The starting design was a 68-residue minibinder that sat with its second, third and fourth helices against integration host factor from an Actinomycetes bacterium.

Target sequence: MESTVSDFEMVKSLRNARVAAVEKAQLGRLAEVLAVADDSLEAQVYVVKLLDVHPALGKVSGRRLLADLGVVPFTRVGQLTSAQRSGILAAVGESQ

Starting binder sequence: GVPLSEVRRAIERLRSKNPAAARGARDALVQMIINGELTPSRVAEIVADEYPKYSKSARGHVVDVLAN

This is the structural model for those sequences.
């Protein structure tokens, strides 16, 4: 398989995973997104993008929440610690 | 809002031999896209002719940028 074709197929797959993850976050199902395996495509999605659309944070900056939890800029779902995942979910009302 | 020259400079820096500089450029481009200041399509247009000449590392960064 040619590397350029493979790269564009990967871009398409990553964008589809991002769209699906964003839709879940927008529906208040962020817990499902944060539970994905670290090697999944959804684990590559930037956490800030998910918080930008979450209904509990619509007017409130998810970026302030991430900073309070020590989540550095450009953190992907797969890079979150267990404590950071729990803190995010508690803040948006999805602890259980 | 971001000048085209700034975007082109960041894209060229993806090809840096310094890995930290290349990652910094990737992160800057992603920030521009997340902020709505740049589209993935614009990046694709800019890299199109030179992309086959990019290293595997630089192509990986482009994939990361375009996926947003």
């Amino acid at each position: 398989m040619e590397s350029t074709v493979s790269d564009f197929e990967m871009v398409k797959s990553l964008r589809n995973a991002r769209v699906a993850a964003v839709e879940k976050a927008q529906l208040g199902r962020l817990a499902e997104v944060l539970a994905v395996a670290d090697d999944s495509l959804e684990a590559q999605v930037y956490v800030v993008k998910l918080l930008d659309v979450h209904p509990a944070l619509g007017k409130v900056s998810g970026r302030r929440l991430l900073a309070d939890l020590g989540v550095v800029p450009f953190t992907r779902v797969g890079q979150l610690t267990s404590a950071q995942r729990s803190g995010i979910l508690a803040a948006v009302g999805e602890s259980q | 809002g971001v000048p085209l020259s700034e975007v082109r400079r960041a894209i060229e820096r993806l090809r840096s031999k310094n890995p930290a500089a290349a990652r910094g450029a990737r992160d800057a481009l992603v920030q521009m896209i997340i902020n709505g200041e740049l589209t993935p399509s614009r990046v694709a247009e800019i890299v199109a002719d030179e992309y086959p000449k990019y290293s595997k590392s630089a192509r990986g960064h482009v994939v990361d940028v375009l996926a947003n």

Binder helix 2 lay across the target's loop aromatics Y46 and F74 and reached target V48. Binder helices 3 and 4 met the helical stretch of the target from T4 to R18. Structures and binding changes alike were computed rather than measured, and reflect a model's assessment of each variant's interface. Each variant was made from, and compared with, the best design so far, called the parent sequence.

The L66S form of the binder was predicted to grip the target less tightly. In helix 4, L66 had rested against target V11 and made a backbone hydrogen bond to target R15. The variant could not be placed reliably, so its contacts were unknown. Serine can make the same backbone bonds, which pointed to lost hydrophobic surface as the likely cost.

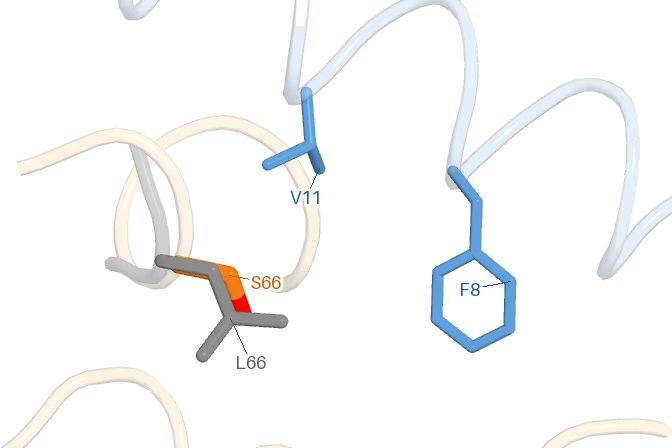
Binder edit L66S near target F8 and V11, with the old side chain in gray, the new one in orange and target residues in blue. Each close-up shows one of several predicted models, with close polar atoms joined by dashes; the description keeps to bonds found in a majority of the models.

The N68L variant looked, in the prediction, like neither a better nor a worse binder than the parent sequence. At the binder's C-terminus, both residues touched target Y46 and made a backbone hydrogen bond to target R18. The greasier side chain found no new partner, and N68 stayed.

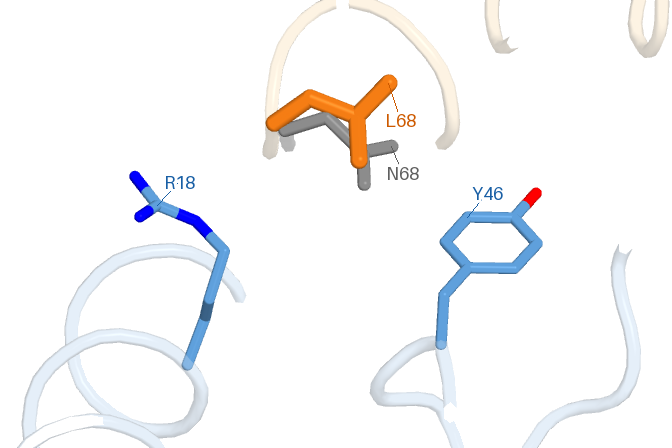
Binder edit N68L beside target R18 and Y46.

Computed binding for V63L was much weaker. V63, in helix 4, had fitted against target D7 and V11, whereas the variant had no dependable placement. Leucine is also hydrophobic but longer and differently branched, so the site probably had little room to spare.

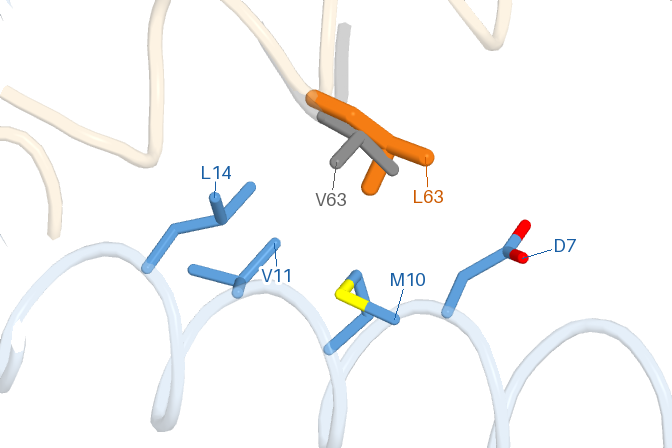
Binder edit V63L with target D7, M10, V11 and L14.

Binding was evaluated for Y51A, which hurt it badly in the model. From helix 3, Y51 had leaned on target T4 and D7 and hydrogen-bonded to D7. Alanine has neither ring nor hydroxyl, which may explain why no clear binding arrangement emerged.

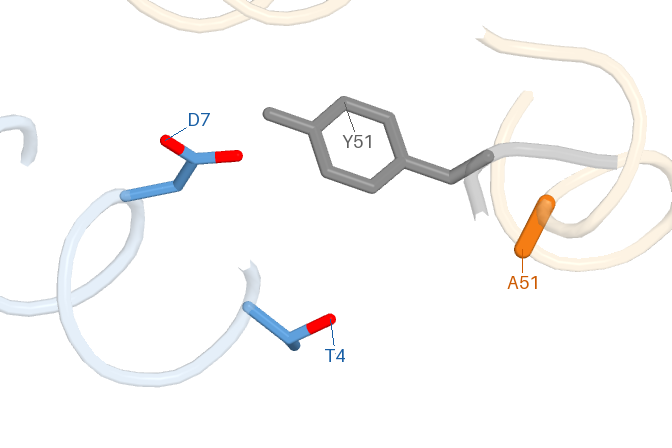
Binder edit Y51A next to target T4 and D7.

For V30F, the predicted call was reduced binding. V30, in helix 2, had nestled against the rings of target Y46 and F74. The variant's position was uncertain, but although aromatic rings often pair well, phenylalanine was plausibly too bulky for a space that suited valine.

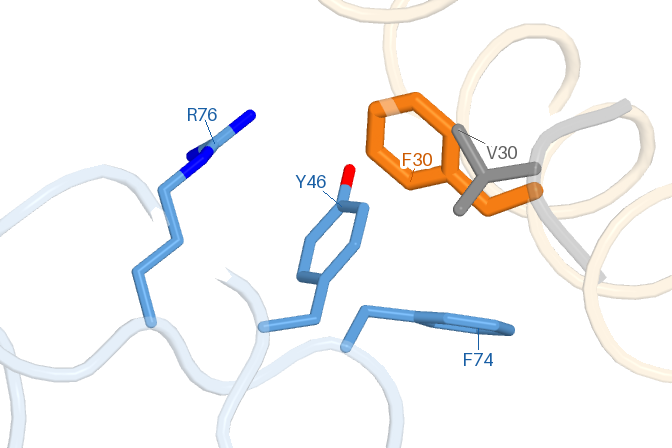
Binder edit V30F with target Y46, F74 and R76.

Introducing I34E was expected to leave binding about the same. This helix 2 position exchanged nonpolar contact with target Y46 and V48 for a salt bridge to target K49. Elsewhere, binder L66 gained contact with target F8, and binder A67 with target V11. The gains may simply have offset the lost packing, and the edit was not kept.

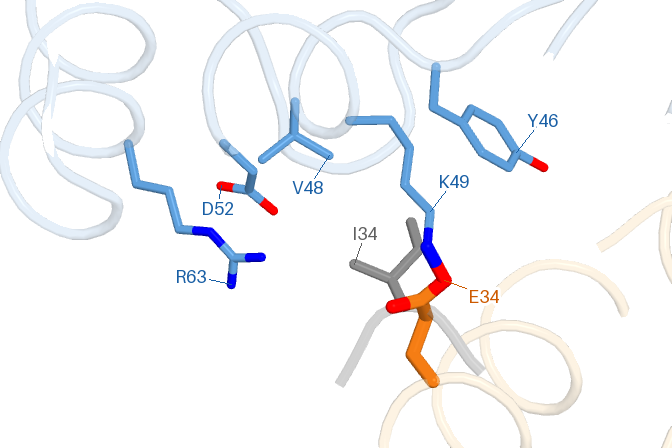
Binder edit I34E among target Y46, V48, K49, D52 and R63.

The D27N form of the binder was modelled as gripping the target more tightly. Both side chains lay against target F74 from helix 2, so the local contacts did not explain the gain, though binder V63 newly reached target M10. A neutral amide may be easier than a carboxylate to bury against an aromatic ring. D27N was carried forward into the parent sequence.

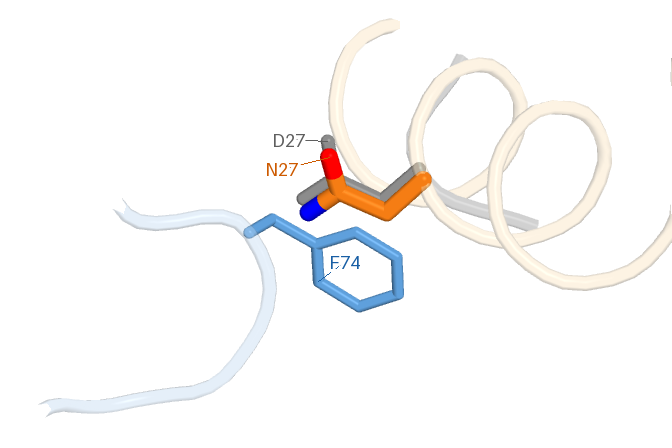
Binder edit D27N beside target F74.

The V30E variant looked like a far worse predicted binder than this new parent sequence. Valine's contacts with target Y46 and F74 gave way to an unresolved interface. Holding a charge against those rings would probably strip water from it with little compensation.

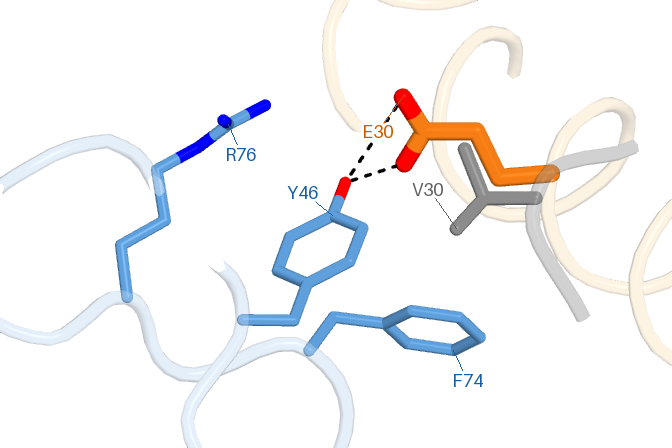
Binder edit V30E near target Y46, F74 and R76.

The computation for V30S gave much weaker binding, with no trustworthy model of the complex. Small, polar serine presumably could not cover target Y46 and F74 as valine had. Taken with phenylalanine and glutamate, it suggested that binder position 30 needed both modest size and nonpolar character.

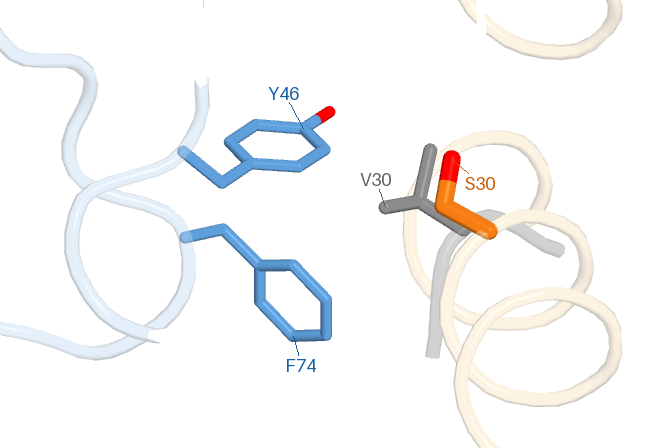
Binder edit V30S with target Y46 and F74.

When Y51H was evaluated, it hurt predicted binding severely. In the parent sequence, Y51 touched target T4 and hydrogen-bonded to target D7, while the variant's contacts could not be established. Histidine offers a ring and a hydrogen bond donor but is shorter, so this result and Y51A together suggested that tyrosine's reach mattered.

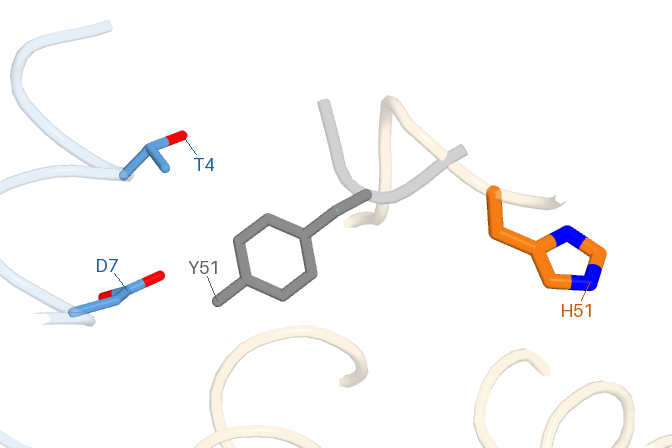
Binder edit Y51H, laid onto the earlier design's pose, with target T4 and D7.

The prediction for R59E was sharply reduced binding. R59, in helix 4, had formed a salt bridge with target D7 in the starting design, but in the parent sequence it only grazed target S3 and D7. Such light contact did not account for so large a loss, and the variant was not placed with any certainty. Repulsion between glutamate and target D7 was one possible cause.

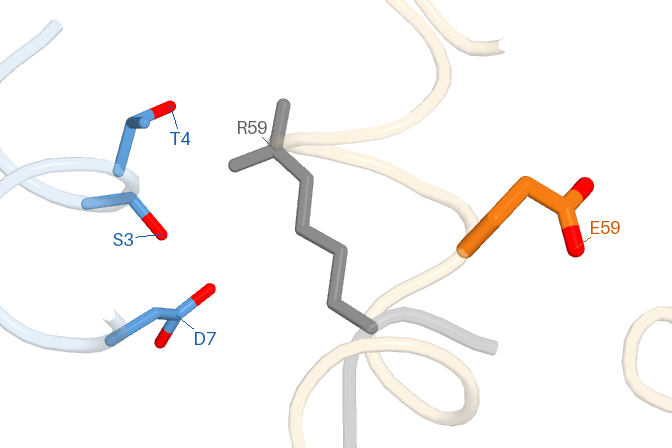
Binder edit R59E, laid onto the earlier design's pose, with target S3, T4 and D7.

Introducing V63R was predicted to lower binding greatly. The valine had been tucked against target D7, M10 and V11, and no convincing fit was found for its replacement. Arginine could in principle pair with target D7, but like leucine it probably overfilled the site, and it brought a charge near nonpolar side chains.

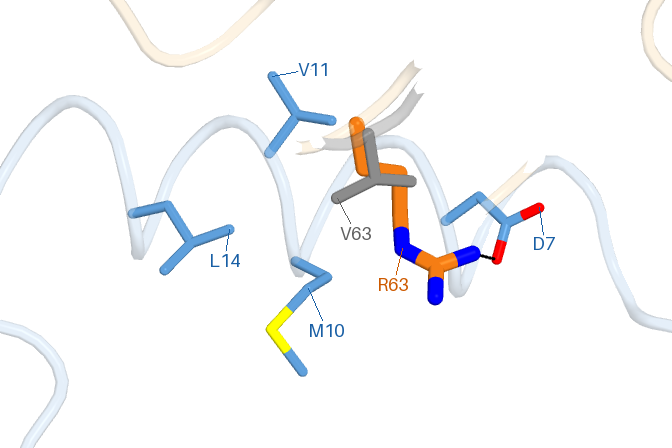
Binder edit V63R among target D7, M10, V11 and L14.

The R59D form of the binder was computed to grip the target far less tightly. Again an arginine that merely brushed target S3 and D7 became an acid, and again the binding geometry was left in doubt. Similar losses with acids of different length suggested a charge effect, though they could not separate losing the positive charge from adding a negative one.

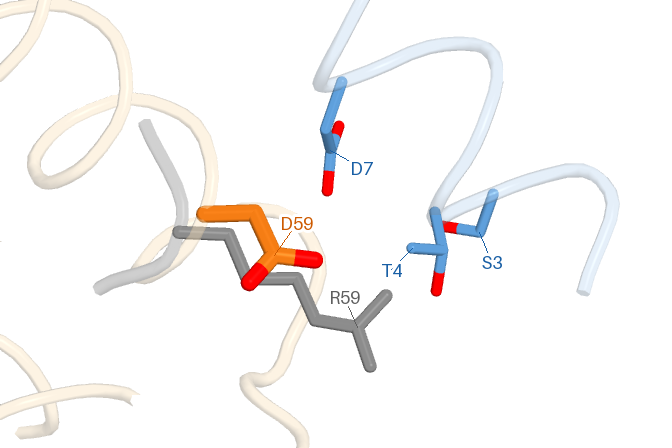
Binder edit R59D near target S3, T4 and D7.

The N68Q variant looked, in the model, like a better binder than the parent sequence. Q68 kept the contact with target Y46 and the backbone hydrogen bond to target R18, and added a backbone hydrogen bond to target K49. Binder Y51 also regained its packing against target D7. The extra methylene may have let the terminus settle more favorably. The parent sequence became D27N+N68Q.

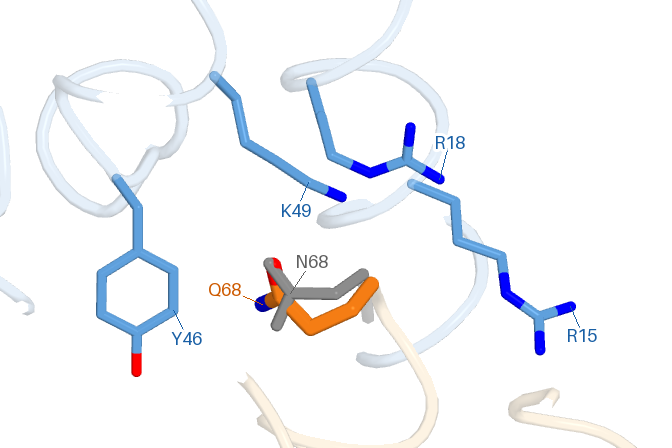
Binder edit N68Q with target R15, R18, Y46 and K49.

For Q68R, computed binding was much weaker. Glutamine had engaged target R18, Y46 and K49, whereas the variant gave no reliable contacts to inspect. Neutral asparagine, leucine and glutamine had all been accommodated here, so a positive charge near target R18 and K49 was the likely problem.

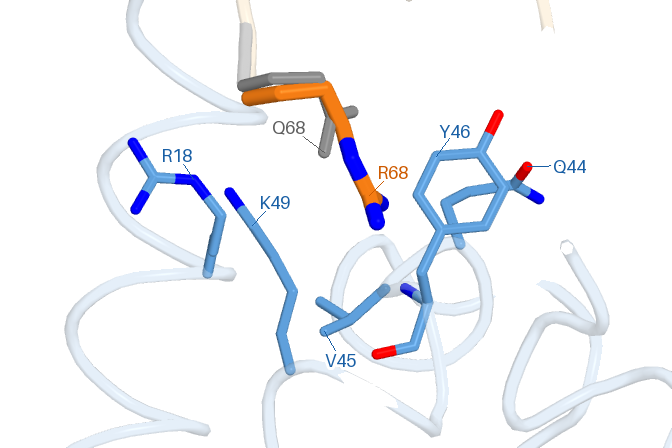
Binder edit Q68R, laid onto the earlier design's pose, with target R18, Y46 and K49.

Evaluation of A67Q showed a large loss of predicted binding. At the end of helix 4, A67 had sat against target L14 and made a backbone hydrogen bond to target R18. How the variant sat was unclear, but a methyl group permits a close approach that glutamine may have blocked.

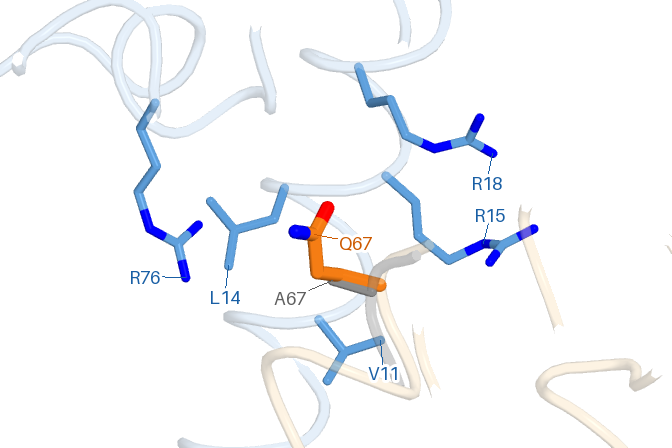
Binder edit A67Q among target V11, L14, R15, R18 and R76.

For I34F, the predicted call was enhanced binding. In the parent sequence, I34 touched only target K49, whereas F34 spread across target Y46, V48 and K49. Binder R26 gained a hydrogen bond to target Y46, while binder Q68 lost its backbone bond to target K49. The broad ring probably covered this patch better than isoleucine or glutamate could, and the edit was kept.

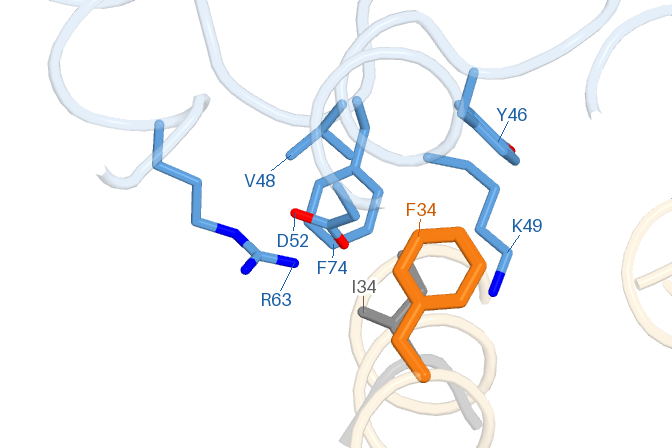
Binder edit I34F with target Y46, V48, K49 and their neighbors.

The best design overall was D27N+I34F+N68Q, which had a confidently modelled interface and was predicted to bind far better than the starting design.

Final binder sequence: GVPLSEVRRAIERLRSKNPAAARGARNALVQMIFNGELTPSRVAEIVADEYPKYSKSARGHVVDVLAQ

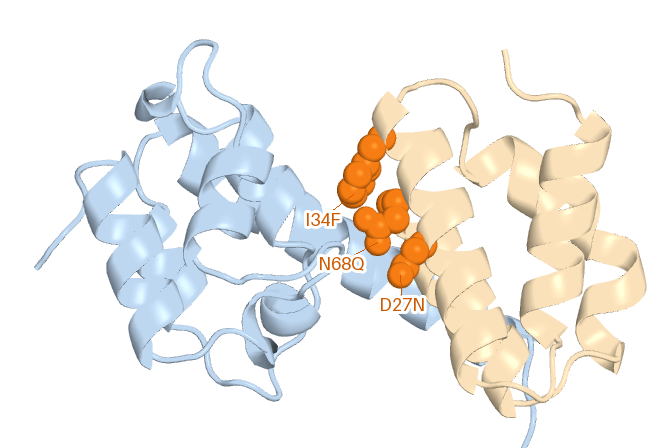
The whole final complex, with the target in pale blue, the binder in pale orange and the side chains of D27N+I34F+N68Q as orange spheres.

The predictions favored a binder that covered two target surfaces. Around target Y46, V48, K49 and F74, they preferred a neutral amide at binder position 27, compact nonpolar valine at 30 and an aromatic ring at 34. Binder R26, Q31 and D64 also contacted this region, with D64 forming a salt bridge to target R76, but these positions were never varied.

Along the target helix from T4 to R18, the predictions favored tyrosine at binder position 51 to reach target D7, small nonpolar V63 and A67 for a close fit, and hydrophobic L66 against target V11. Glutamine did best at binder position 68, between the two surfaces. The changes to avoid were acids in place of binder R59, arginine at 68, larger side chains at 30, 63 or 67, polar ones at 30 or 66, and shorter ones at 51.